Mutating a minibinder against a type I restriction enzyme R protein domain

The target was the type I restriction enzyme R protein N-terminal domain-containing protein from a candidate division WOR-3 bacterium.

Target sequence: MAERPYNELIIHDQLIISLKQTIYRYPNEKYPYLKTYTNHPEKEKGIITQNDEFCYPDLIVIDLRNEKVIMVAEVETITTLNEEEAKEWKIFSSLSQHFALFYPKGYEFRIRELCRNIKIDSFLEYSEVEGKFKLEKKRIIF

Starting binder sequence: RERERERERERDGVLFLRARLRFAGLSEREREREEREFREIRKDMPVESENDDEEVESEIPIAQ

All structures and binding outcomes here were computed, with no measured affinities behind them.

The first trial made L21H in a binder loop, where the leucine rested against target Q50. Predicted binding was essentially unchanged, so the starting design remained the running best. The histidine kept that contact and also reached target S94, which apparently added little.

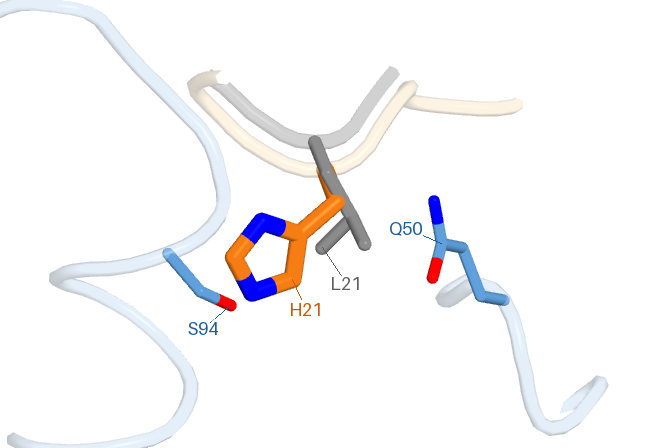
L21H near target Q50 and S94, with the old side chain in gray, the new one in orange and target residues in blue. Dashes in these pictures mark polar contacts in a single prediction; the description keeps to bonds found in a majority of the models.

Trial 2 introduced L15A in the binder's second strand, at a residue whose backbone hydrogen-bonded to that of target G46. The model found binding about as likely as before, and the mutation was not kept. Alanine made the same bond, suggesting that the main chain did the work here.

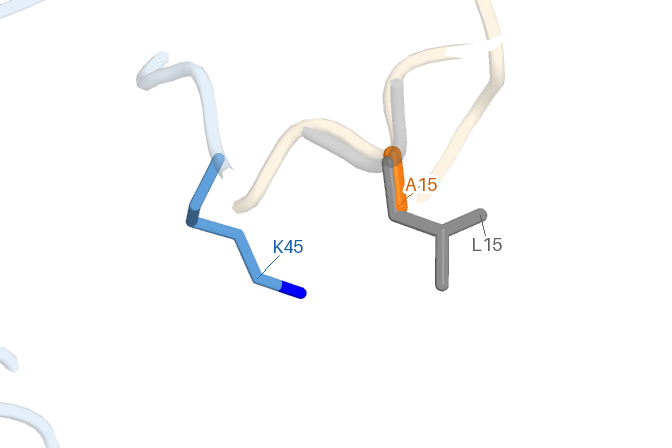
L15A, shown with target K45.

Trial 3 combined L15K with A19P. Binder L15 paired with target G46, while A19, just beyond the strand, made backbone hydrogen bonds to target I48 and Q50 and touched L95. The pair left predicted binding about level and was dropped. Lysine preserved the strand pairing. Proline, which has no amide hydrogen to donate, lost alanine's bonds but lay against target I47 and V69, perhaps in compensation.

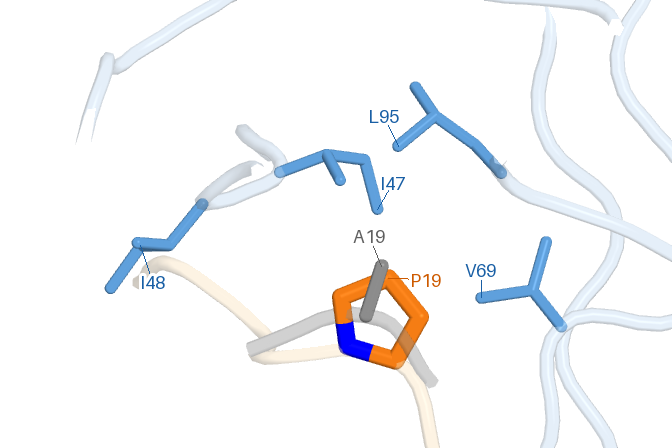
A19P among target I47, I48, V69 and L95.

In trial 4, M45W altered the loop after the binder's second helix, where methionine contacted target Y24 and M71. The mutation was expected to enhance affinity and became part of the running best. Tryptophan retained both partners, added target I23 and H98, and hydrogen-bonded to target Y26. Neighboring binder D44 also gained a bond to that tyrosine while giving up its salt bridge to target K30. The indole probably suited this patch because it offers both a broad face for nonpolar and aromatic neighbors and an NH for a polar one.

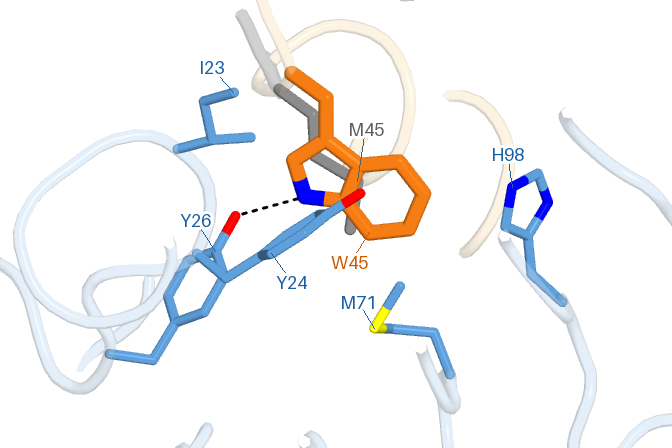
M45W with target I23, Y24, Y26, M71 and H98.

Trial 5 tested L17I in the second strand. The leucine paired through its backbone with target G46 and I48, and also touched target I62 and E67. This was neither a better nor a poorer predicted binder, and leucine stayed. Isoleucine held the pairing and exchanged target E67 for I47, seemingly an even trade.

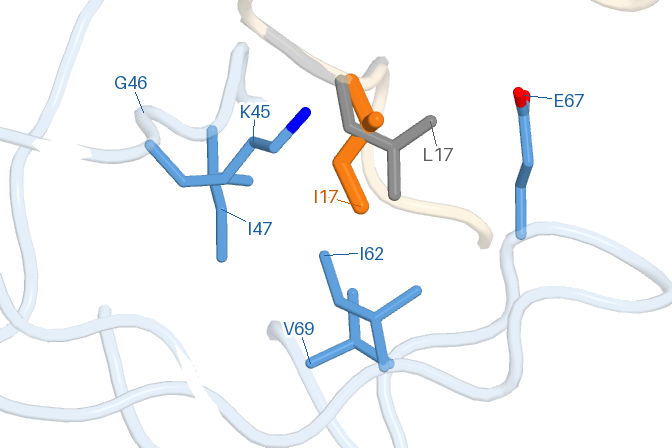
L17I beside target K45, G46, I47, I62, E67 and V69.

Trial 6, W45S, replaced the tryptophan lying against target I23, Y24, M71 and H98 and bonded to Y26. Predicted binding was greatly reduced, and the running best kept its tryptophan. Serine made no lasting contact with the target, and binder D44 swung back from target Y26 to K30. So short a side chain presumably left the hydrophobic patch uncovered.

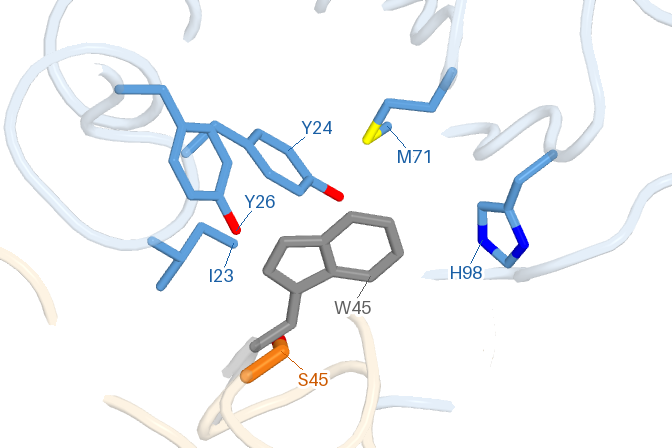
W45S with target I23, Y24, Y26, M71 and H98.

Trial 7 paired E8H in the first strand with S58V in the third. Binder E8 formed a salt bridge with target K45 but sat near the like-charged target E67, and binder S58 paired with the backbone of target L135. By the model, this design was more likely to bind, and both mutations were carried forward. Histidine gave up the salt bridge and hydrogen-bonded to target E67, while valine kept the pairing and added packing against target L135. Relief of repulsion could have helped, as could a nonpolar residue well suited to a strand, but the trial did not separate the two.

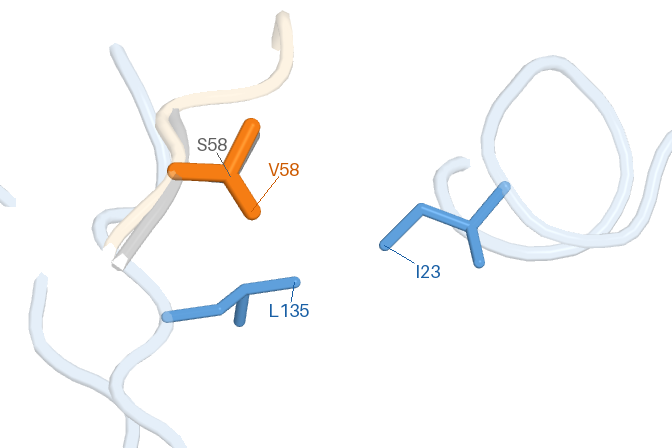
S58V next to target I23 and L135.

Trial 8 brought H8R together with W45M. The histidine was bonded to target E67, and the tryptophan engaged target I23, Y24, Y26, I70, M71 and H98. The result was a poorer predicted binder and was discarded. Arginine found no stable partner, and adjacent binder R7 lost its salt bridge to target E67. Methionine reached only target Y24, Y26 and M71, without the hydrogen bond. Given trial 4, removing the indole probably contributed, although the arginine may have too.

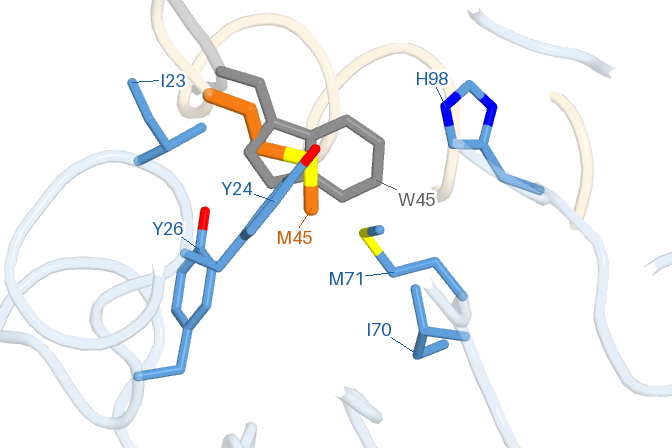
W45M among target I23, Y24, Y26, I70, M71 and H98.

Near the binder's C terminus, trial 9 made I62V, where isoleucine nestled among target Q14, E128, G131, K132 and F133. Little change in affinity was expected, and the running best stood. Valine kept all these neighbors and added a backbone hydrogen bond to target G131, so isoleucine's extra carbon seemed dispensable.

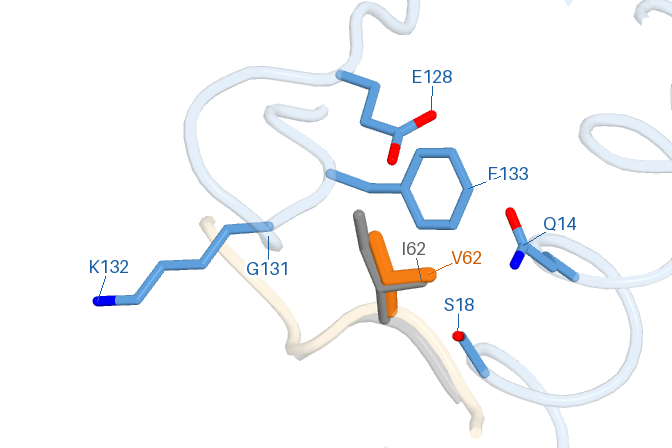
I62V with target Q14, S18, E128, G131, K132 and F133.

Trial 10 applied V47I to a loop residue touching target I23, L124 and L135. Predicted binding stayed much the same, and valine was retained. Isoleucine met the same residues, suggesting that valine already covered this nonpolar spot adequately.

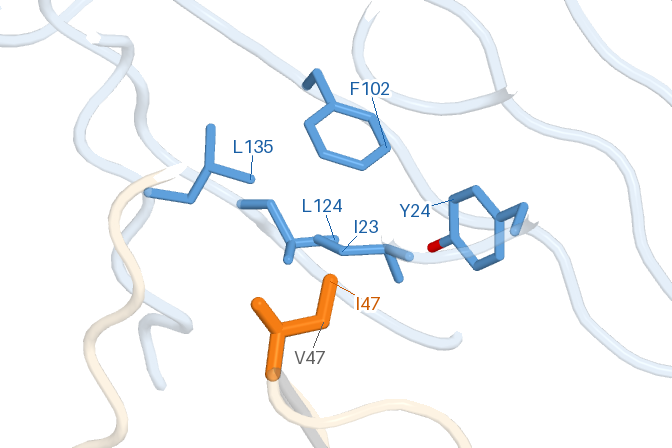
V47I amid target I23, Y24, F102, L124 and L135.

Trial 11 joined E37G to V58T. Binder E37, in the second helix, formed a salt bridge with target R65, and binder V58 both paired with and leaned on target L135. The modelled likelihood of binding hardly moved, and neither mutation was adopted. Glycine lost the salt bridge, whereas threonine, branched like valine, preserved both interactions. Unless the effects cancelled, that salt bridge was probably worth little.

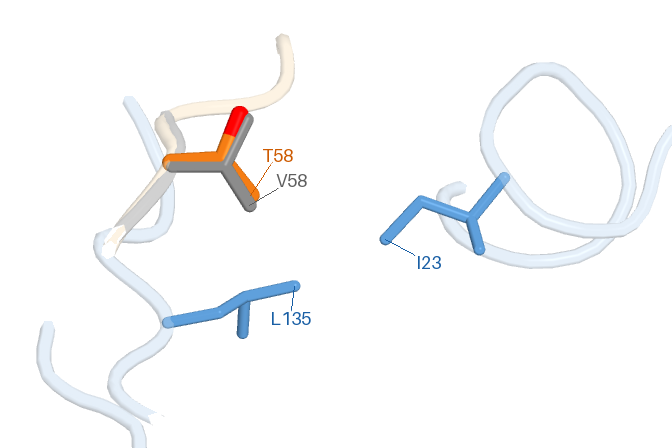
V58T next to target I23 and L135.

In trial 12, F38N changed a second-helix residue whose ring lay against target I70, Q97 and H98. It gave a comparable predicted binder and was not taken forward. Asparagine touched only target Q97, to which it hydrogen-bonded, while binder R42 picked up target H98. These interactions may have offset the loss of the ring, or the ring may have contributed little.

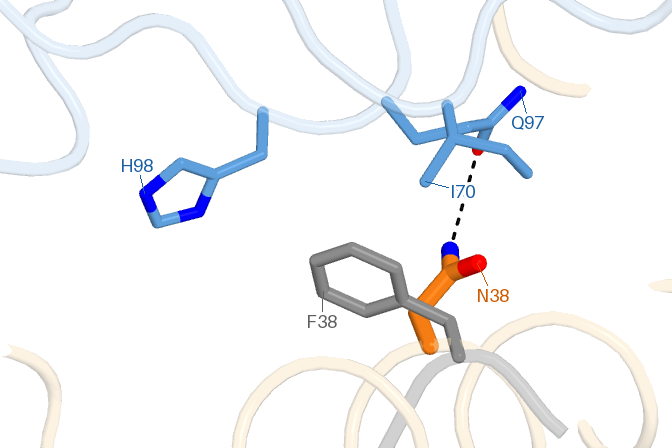
F38N facing target I70, Q97 and H98.

Trial 13 reversed a loop charge with R20D, where the arginine only grazed target K68. Predicted binding was about the same, so arginine remained. Although aspartate could in principle attract the lysine, it made no persistent contact, and the position was probably too peripheral for charge to matter.

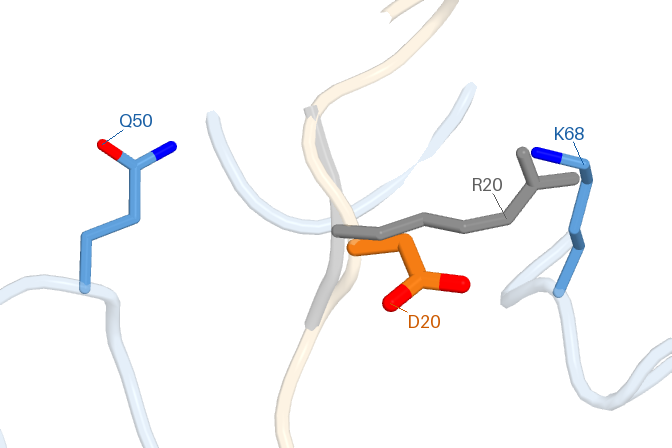
R20D near target Q50 and K68.

Trial 14 placed D44Y at the end of the second helix, where aspartate hydrogen-bonded to target Y26 and touched Y31. This mutation was expected to reduce affinity and was rejected. Tyrosine lay against target K30 and Y31 but lacked the bond to Y26. A compact hydrogen-bond acceptor may have fitted this site more readily than a bulky ring.

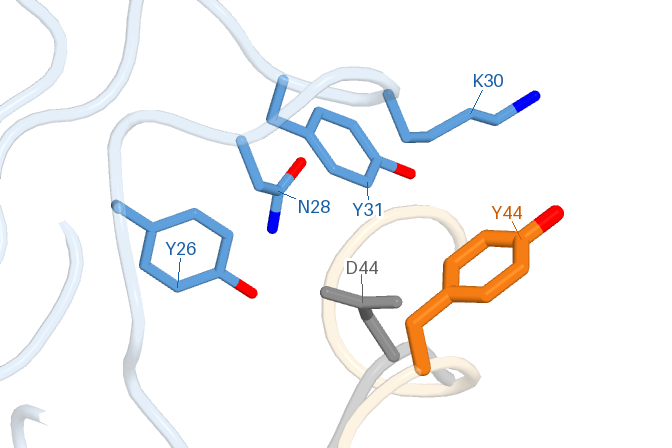
D44Y with target Y26, N28, K30 and Y31.

Trial 15 made E48D and N51D in the loop before the third strand. Binder E48 hydrogen-bonded to target S122 and formed a salt bridge with target K137, while binder N51 had no regular partner. Together they had no clear effect on predicted binding and were set aside. Binder D48 kept both interactions and added target H98 and L124, and binder D51 stayed free. Nearby, binder D44 lost target Y26 and Y31, and binder V47 lost target I23, so gains and losses may have balanced.

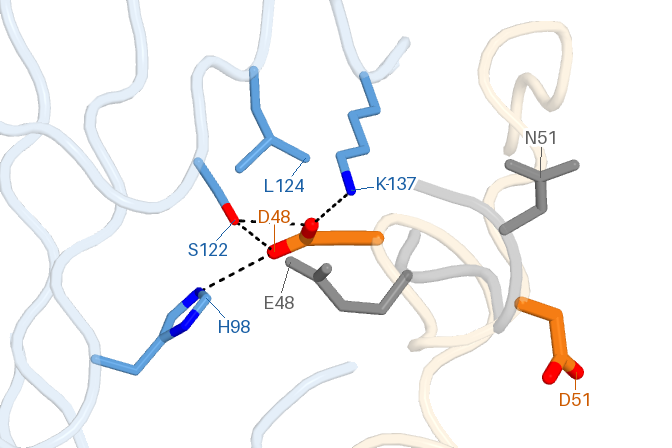
E48D and N51D, shown with target H98, S122, L124 and K137.

Trial 16 tested F38V, again replacing the ring that contacted target I70, Q97 and H98. Predicted binding was improved, and this design became the running best. Valine touched only target Q97, so its own contacts did not explain the gain. Elsewhere, binder V14 met target K43, binder R18 bonded to the backbone of target T49, and binder R22 paired with the backbone of target S94. A small nonpolar residue may have let the binder settle differently, but size alone was unlikely to be the reason, since asparagine had brought no benefit.

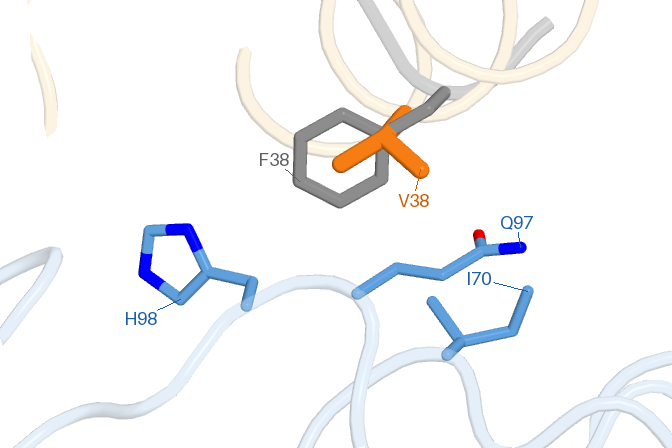
F38V facing target I70, Q97 and H98.

One helical turn along, trial 17 introduced R42W where arginine rested on target H98. The model made this design less likely to bind, and it was not kept. Tryptophan touched the same histidine and nothing new. Binder D44 traded its hydrogen bonds to target Y26 and N28 for a salt bridge with K30, and binder E34 lost packing against target K68. The rigid indole may have disturbed its neighbors without finding more surface to cover.

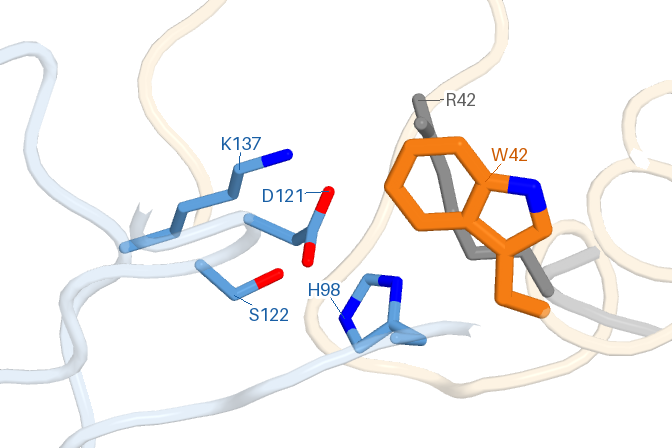
R42W with target H98, D121, S122 and K137.

Trial 18 lengthened a loop side chain with D52E, where aspartate just brushed target K137. Expected affinity was roughly unchanged, leaving the running best in place. Glutamate made only a glancing contact with target R139, so neither acid appeared to engage these basic residues firmly.

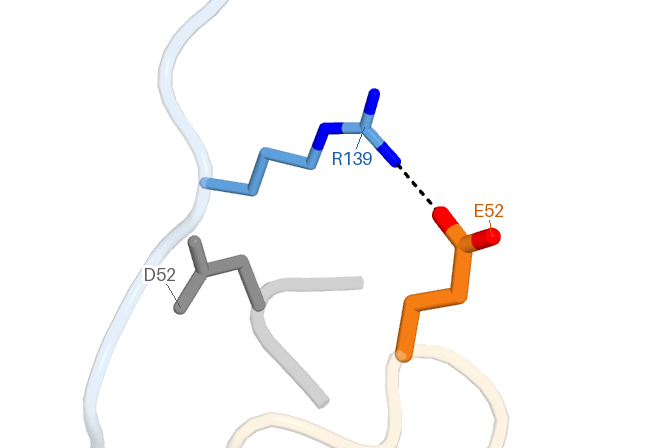
D52E near target R139, with the old binder superposed on the new pose.

The best design overall came from trial 16 and carried E8H, F38V, M45W and S58V. It was a far better predicted binder than the starting design, and its interface was modelled with confidence.

Final binder sequence: RERERERHRERDGVLFLRARLRFAGLSEREREREEREVREIRKDWPVESENDDEEVEVEIPIAQ

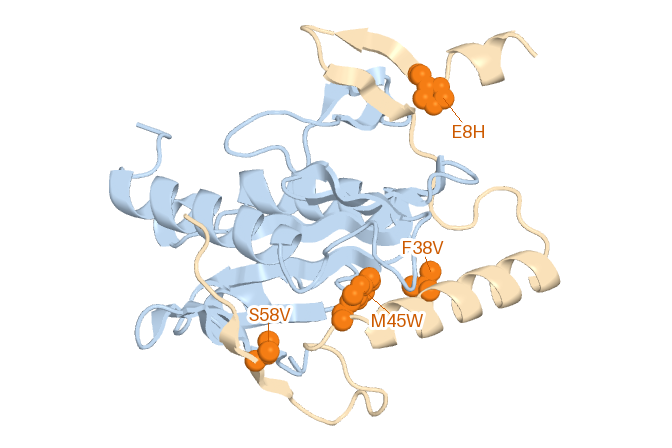
The final complex, with the target in pale blue, the binder in pale orange and side chains that differ from the start as orange spheres.

Taken together, the predictions favored a binder that paired backbone to backbone with two stretches of the target. Binder residues 15, 17 and 19 ran along target G46 and I48, with binder F16 covering the adjacent surface, while binder residues 56, 58 and 60 ran along target K137, L135 and F133. Side chains could vary at binder positions 15 and 17 with the pairing intact. Either valine or isoleucine served at the nonpolar contacts of binder positions 47 and 62.

The clearest predicted preference was for tryptophan at binder position 45, spanning target I23, Y24, M71 and H98 and bonding to Y26. In the preceding helix, the model preferred valine to phenylalanine or asparagine at 38, arginine to tryptophan at 42, and aspartate to tyrosine at 44. Histidine at binder position 8, beside the acidic target E67, and valine at 58, against target L135, were favored as a pair.

The predictions argued against shrinking binder residue 45 and against the bulky aromatics tried at 42 and 44, both of which cost the bond from binder residue 44 to target Y26. Changes at the fringe, as at binder positions 20, 21 and 52, offered little, and added bulk was favored only where a broad patch of target lay ready to receive it.